Recognition of a Streptomyces VOC Domain Protein by a Nanobody

How does a binder hold a surface on which apolar patches lie directly beside charges? The site on this VOC domain-containing protein from Streptomyces poses that problem. A helical stretch mixes alanine and phenylalanine with lysine and glutamate, while neighbouring segments expose their backbone. A partner must cover the apolar parts without stranding the polar groups it buries.

Target sequence: MKQQPAPNAPSICPYLFYRDPAKGFAFLLEAFGLEKRTVHEVDGQVLNAQAGLGPYTVFVGQARTERKLQPASELPAVHAGVMMVVDDVDAHYRRAHQAGAVIEYEPRDMPYGLREYGARDLEGNLWFFASHLTS

Starting nanobody sequence: QVQLVESGGGLVQAGGSLRLSCTASGYTSDIVLMAWYRQAPGKERELVAAIFDNGLTNYADSVKGRFTISRDNTKNTVSLQMDSLKPEDTAVYYCNAANLDRDRLSFVHFWGQGTQVTVSS

Structure prediction before any mutation:
């Protein structure tokens, strides 16, 4: 486990909204290999949760149409995505593909020094996973 | 807790078509994903096609444009229409359902017994 940052240290964490946060959260663990960190439930319903990769956190929240927080699958387009650097992008891709993630493109070497693939999660959010190219 | 029954396998000549069907029974309210996997002799089981409860689909590259997965949520039935079959499609095809365990926030996978598809040249 990597050392946790000091309290109040600056950080940036993606915050994604799901129509069904329990399903969305479970998919991130199954398909993308993220780790369960925290889950907040009220009356047996998941309101929000945190998934992790090393020291990094992704927040999962409940979509609320009245607050204009809708999952990607209910929108005409997506204009943002989550990029995560992982140890072995080819193994990560195989896991995601076997779990049924929608593959936008397979792993390929990019001119900016990453080997990268793109995928969508259970509710259509856009993800990119990459490993640094060596030498 | 979930039982899956496949049907529709058989022997078909190359270029032909088959339609596989799989019906889920038992506790089906938290099925998130239904899918078809296949395993040829001496090979690892591989995903063929998947469909989520919201209608999103995914296909193996080797079957894109030839196979179509569809789901009837009212009957908890998933079907795989297989067109333009090739000898390389010969395998045992397994239905899979991924059910959400809401206490653990993880998927539990249920498998059918498998149905043989044989494509002759």
């Amino acid at each position: 486990m990597k050392q946790q940052p000091a309290p109040n240290a600056p950080s940036i964490c993606p915050y994604l909204f799901y129509r069904d946060p329990a399903k969305g959260f479970a998919f991130l663990l199954e398909a993308f290999g993220l780790e369960k960190r925290t889950v907040h439930e009220v009356d047996g319903q998941v309101l929000n949760a945190q998934a992790g990769l090393g020291p990094y956190t992704v927040f999962v929240g409940q979509a609320r149409t009245e607050r204009k927080l809708q999952p990607a699958s209910e929108l005409p387009a997506v204009h943002a995505g989550v990029m995560m650097v992982v140890d072995d992008v080819d193994a990560h891709y195989r896991r995601a593909h076997q779990a049924g993630a929608v593959i936008e493109y397979e792993p390929r070497d990019m001119p900016y020094g990453l080997r990268e693939y793109g995928a969508r999660d259970l509710e259509g959010n856009l993800w990119f996973f990459a490993s640094h190219l060596t030498s | 807790q979930v039982q899956l029954v496949e049907s529709g396998g058989g022997l078909v000549q190359a270029g032909g078509s088959l339609r596989l069907s799989c019906t889920a029974s038992g506790y089906t309210s938290d099925i998130v994903l239904m899918a078809w996997y296949r395993q040829a002799p001496g090979k690892e089981r591989e995903l063929v096609a998947a469909i989520f409860d919201n209608g999103l689909t995914n296909y193996a590259d080797s079957v894109k444009g030839r196979f179509t997965i569809s789901r009837d949520n009212t009957k908890n039935t998933v079907s795989l229409q297989m067109d333009s079959l090739k000898p390389e499609d010969t395998a045992v095809y397994y239905c899979n359902a991924a059910n959400l365990d809401r206490d653990r926030l993880s998927f539990v996978h249920f498998w059918g017994q498998g149905t043989q598809v044989t494509v002759s040249s």

Numbering runs sequentially along each chain and follows no antibody scheme. All structures and effects described here come from computation, and none from experiment.

At the outset, the nanobody's CDR3 lies along the target helix bearing A22, K23, A26, F27 and E30. CDR2 meets the target's loop residues G100, A101 and L122, and the framework hydrogen-bonds to the target's Q98. Each candidate carries mutations in the binder and is compared with the parent sequence, the best design up to that point.

1. The first candidate combines N54→F and L100→Q. In CDR2, N54 hydrogen-bonds to the backbone of the target's L122, and in CDR3, L100 rests against the target's A22 and K23. What happens to predicted binding is that it goes down sharply. No reliable bound arrangement emerges. Phenylalanine cannot supply the hydrogen bond, and glutamine brings a polar amide to an apolar contact, so either could be responsible.

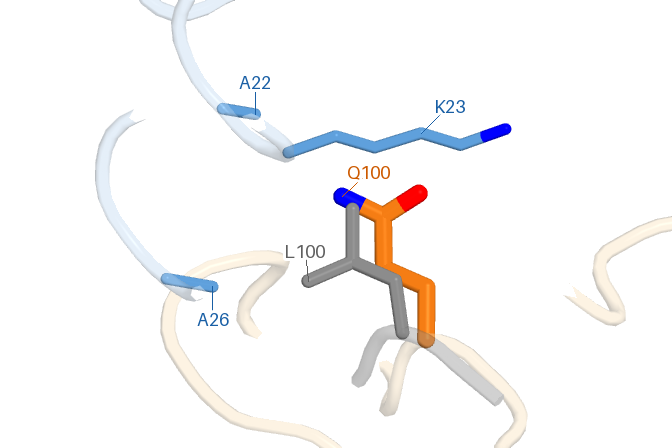
L100→Q beside target residues A22, K23 and A26, with the old side chain gray, the new one orange and the target's residues blue. Dashes in these pictures mark polar contacts in a single prediction; the description keeps to bonds found in a majority of the models.

2. L100→D is paired with F107→N, replacing the leucine at the target's A22 and K23 and the ring that covers its A26, F27 and E30. On this prediction, the pair would make binding much weaker. The binder cannot be placed with confidence. Both new side chains are short and polar, and probably cover the helix poorly, although their effects are not separated.

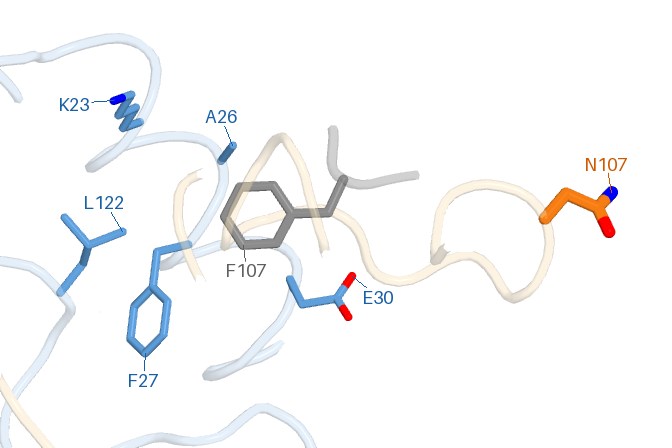
F107→N, laid onto the parent's pose, with target residues A26, F27 and E30.

3. This candidate carries S106→T and F107→L. S106 only grazes the target's A26, while F107 lies over A26, F27 and E30. If both are engineered into the binder, the target is expected to find it a tighter partner. The new residues keep the same neighbours, so contacts alone do not explain the gain. Elsewhere, binder R102 loses both a salt bridge to the target's D20 and an unfavorable approach to its K23. The candidate becomes the parent sequence.

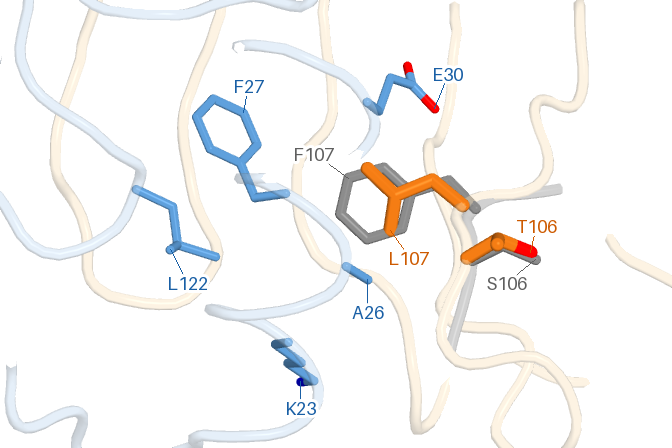
F107→L and S106→T near target residues A26, F27 and E30.

4. The binder is changed by N58→Y and L107→Y. N58 hydrogen-bonds to the backbone of the target's G100 and A101 and touches V102, while L107 covers the target's A26, F27 and E30. What follows for modelled binding is severe impairment, with no dependable pose. Tyrosine may be too large for the backbone contact at 58, or its hydroxyl may be awkward to bury at 107.

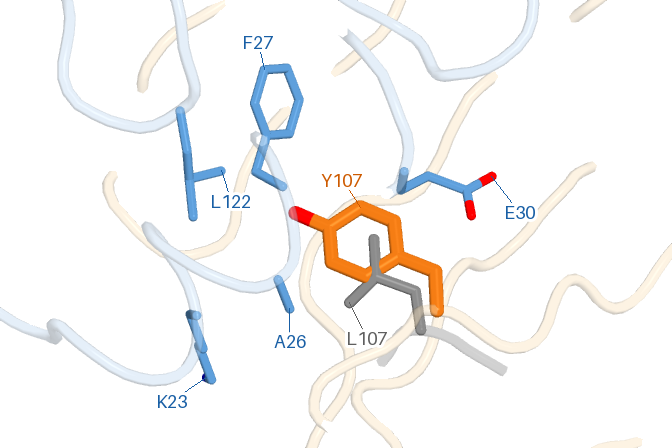
L107→Y among target residues A26, F27 and E30.

5. L107→F alone restores the ring over the target's A26, F27 and E30, leaving T106 in place. Predicted binding goes down. Phenylalanine touches the same residues as leucine, and binder R102 returns to the target's D20 and K23. Leucine is thus preferred in this background, perhaps through a subtle difference in how CDR3 settles.

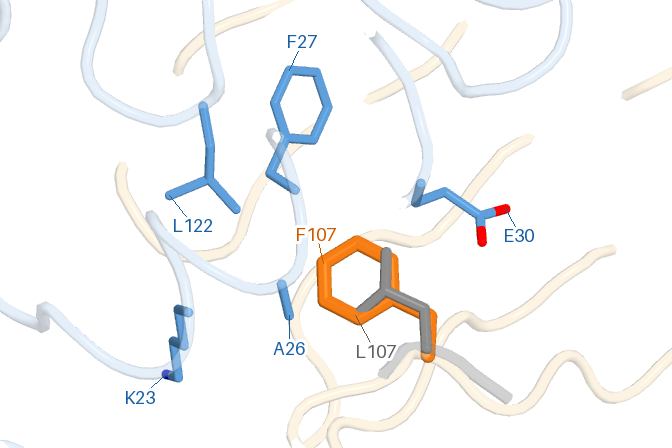
L107→F against target residues A26, F27 and E30.

6. Here N58→T, Y59→F, T106→R and L107→F come together. N58 bonds to the target's backbone at G100 and A101, Y59 has no persistent partner, T106 skims the target's A26, and L107 covers its A26, F27 and E30. On this prediction, the set would make binding stronger. T58 keeps the bond to G100 and also nestles against it, F59 remains out of contact, and F107 covers the same patch. R106 reaches the target's L29, plausibly using its long aliphatic stem to extend the contact along the helix. No single mutation can be credited, and all four pass into the new parent sequence.

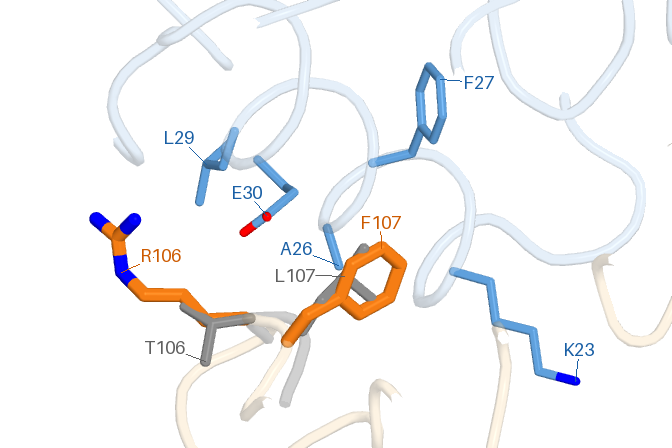
L107→F and T106→R with target residues A26, F27, L29 and E30.

7. F107→L revisits the contact with the target's A26, F27 and E30 in this new background. The target is predicted to find the binder an essentially unchanged partner. Leucine covers the same residues, while binder T58 loses its hydrogen bond and binder R102 leaves the target's K23. The choice between these two hydrophobic side chains appears to depend on context. The parent sequence keeps F107.

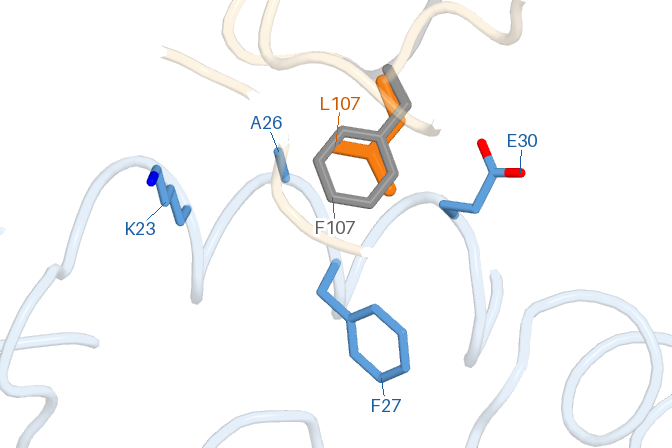
F107→L over target residues A26, F27 and E30.

8. The binder is changed by L100→D alone, at a leucine that now rests on the target's A22. What follows for computed binding is severe impairment, and no credible complex forms. Although the target's K23 is close, a carboxylate probably costs too much to strip of water beside an alanine. This mutation could by itself account for the result of candidate 2.

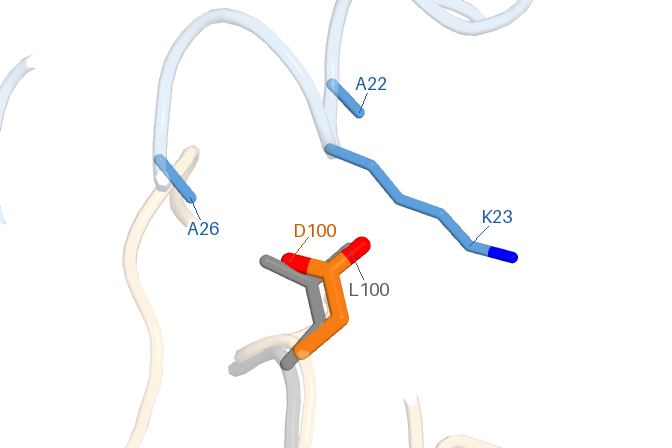
L100→D, laid onto the parent's pose, near target residues A22, K23 and A26.

9. N54→G and T58→I alter residues that hydrogen-bond to the target's backbone, at L122 and G100 respectively. What happens to predicted binding is that it falls steeply. G54 makes no lasting contact, and I58 touches the target's G100 and V102 without bonding to them. The loss of both polar attachments is a likely cause, though their shares are unknown.

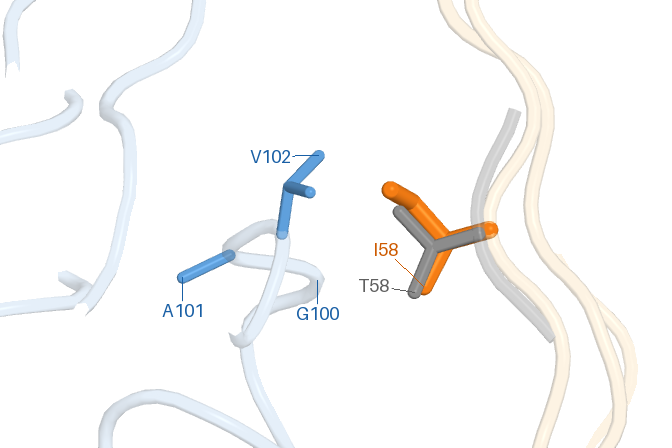
T58→I beside target residues G100, A101 and V102.

10. L56→I reshapes a CDR2 side chain that lies against the target's V102 and L122. On this prediction, binding would be hardly different. I56 touches the target's E123 instead, and the hydrogen bond from binder T58 moves from the target's G100 to A101. The loop seems able to absorb a modest change of shape. L56 is retained.

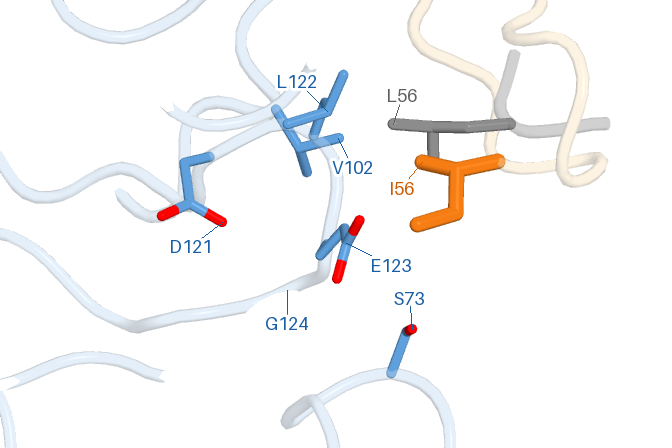
L56→I near target residues V102, L122 and E123.

11. T58→S removes a methyl group from the residue that both touches and hydrogen-bonds to the target's G100. With this mutation, the target is expected to find the binder about as tight a partner as before. S58 preserves the bond and leans on the target's V102, which suggests that the methyl is dispensable while the hydroxyl remains. The parent sequence keeps T58.

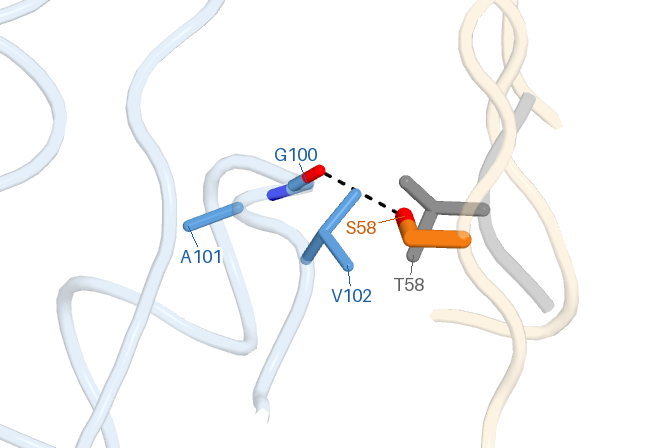
T58→S with target residues G100, A101 and V102.

12. The binder is changed by H109→V, at a CDR3 histidine that hydrogen-bonds to the target's E30. What follows for predicted binding is major impairment, and the binder's placement becomes uncertain. Valine has no side-chain donor, so it presumably leaves the carboxylate without its partner.

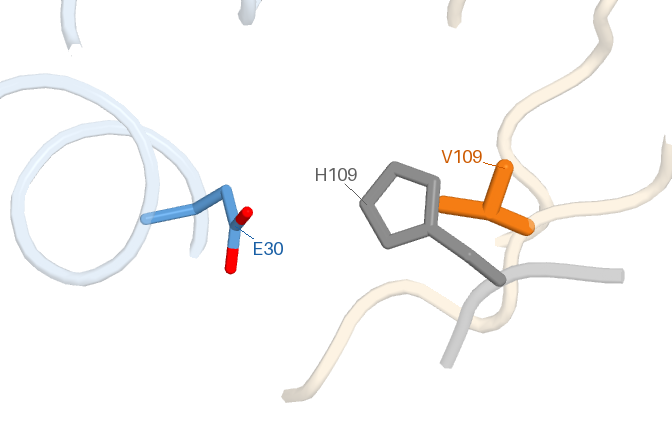
H109→V opposite the target's E30.

13. V32→R accompanies F52→L. In CDR1, V32 touches the target's K23, while F52 sits against the target's F27, G100 and L122. Modelled binding goes down sharply, with no trustworthy pose. Arginine would bring positive charge close to a lysine, and leucine may underfill the space occupied by the ring. Either explanation could hold.

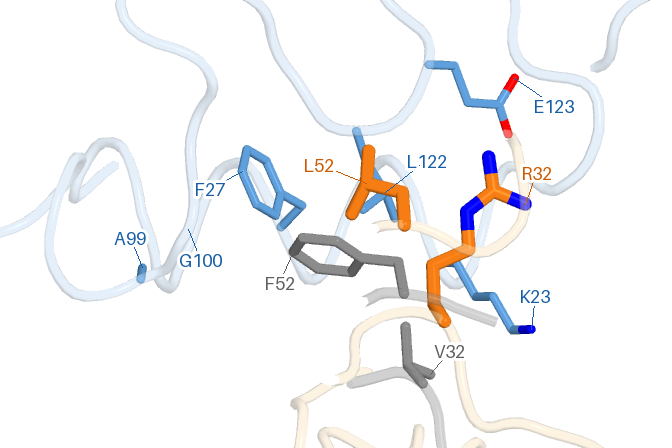
V32→R and F52→L with target residues K23, F27, G100 and L122.

14. L100→Y puts an aromatic ring in place of the leucine on the target's A22. On this prediction, it would make binding much weaker. Y100 spreads over the target's A22, K23 and A26, and K23 exchanges its salt bridge with binder D53 for one with binder D30. The hydrogen bond from binder T58 also shifts. The larger side chain seems to disturb the surrounding fit, so touching more of the target need not help.

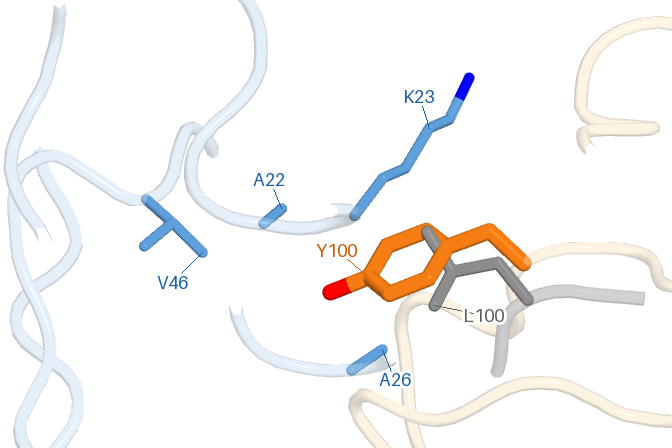
L100→Y against target residues A22, K23 and A26.

15. H109→S places a small hydroxyl side chain where histidine bonds to the target's E30. The target is expected to find this binder a far looser partner, and no well-defined complex results. Serine can donate a hydrogen bond but is probably too short here. Read alongside valine, it suggests that the position needs reach as well as polarity.

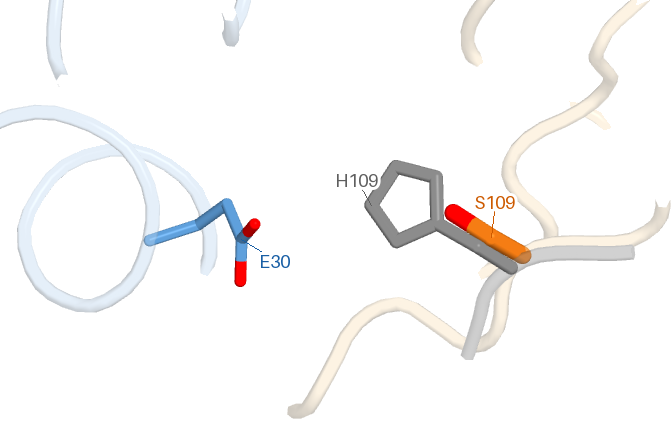
H109→S opposite the target's E30.

16. The binder is changed by L100→V, shortening the side chain on the target's A22. What follows for computed binding is little or no net effect. V100 touches the target's K23 and A26 instead. Given the results with aspartate and tyrosine, a compact aliphatic group appears to matter more than its exact point of contact. L100 is retained.

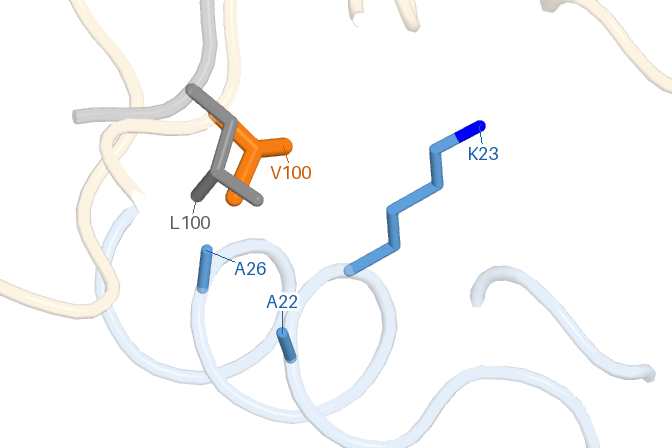
L100→V near target residues A22, K23 and A26.

17. L33→K replaces a CDR1 leucine that only brushes the target's A99. What happens to predicted binding is that it goes up. K33 hydrogen-bonds to the backbone of A99, and the backbone of binder R104 gains a bond to the target's K36. The latter also appears with V100, without net benefit, so the lysine's own bond is the likelier cause. A99 ends a helix, where exposed carbonyls generally welcome a positive donor. This mutation is carried forward.

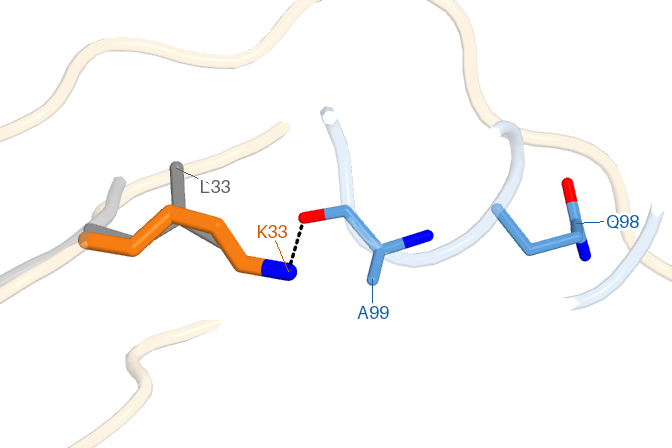
L33→K beside target residues Q98 and A99.

Candidate 17 is the best design overall and is predicted to bind far better than the starting nanobody, with a confidently modelled interface. It differs from the start by L33→K, N58→T, Y59→F and S106→R.

Final nanobody sequence: QVQLVESGGGLVQAGGSLRLSCTASGYTSDIVKMAWYRQAPGKERELVAAIFDNGLTTFADSVKGRFTISRDNTKNTVSLQMDSLKPEDTAVYYCNAANLDRDRLRFVHFWGQGTQVTVSS

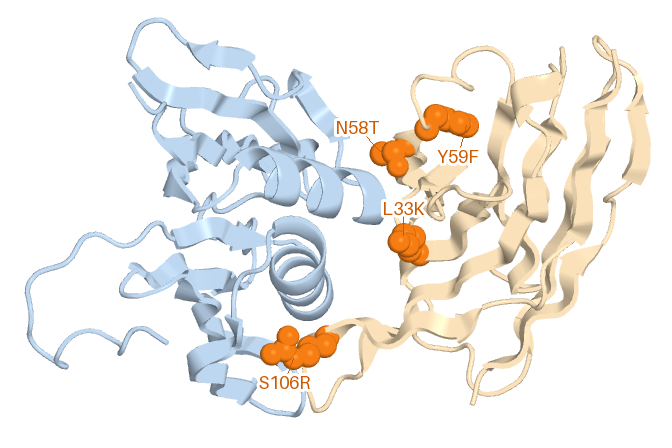
The whole final complex, with the target pale blue, the binder pale orange and the side chains that differ from the start shown as orange spheres.

The predictions favor a binder that covers the target's helix with apolar side chains of suitable size. Binder position 100 takes leucine or valine, and position 107 takes phenylalanine or leucine over the target's A26 and F27. R106 extends the contact to the target's L29, though its contribution is not isolated. Binder F52 and L105 supply further apolar contact, but F52 is changed only in combination and L105 is never varied.

Around this core, the predictions favor donors that reach their partners: histidine at 109 for the target's E30, lysine at 33 for the backbone of A99, and threonine or serine at 58 for the backbone of G100. Less directly, they support keeping N54 for the target's L122. The framework's bonds to the target's Q98 and the salt bridge from binder D53 to the target's K23 are also present in the final model, although those binder residues are untested.

The clearest things to avoid, on these predictions, are an acidic or bulky aromatic residue at binder position 100 and a short side chain at 109. Combined mutations also counsel against removing the CDR2 donors, placing asparagine or tyrosine at 107, or setting arginine at 32 beside the target's K23.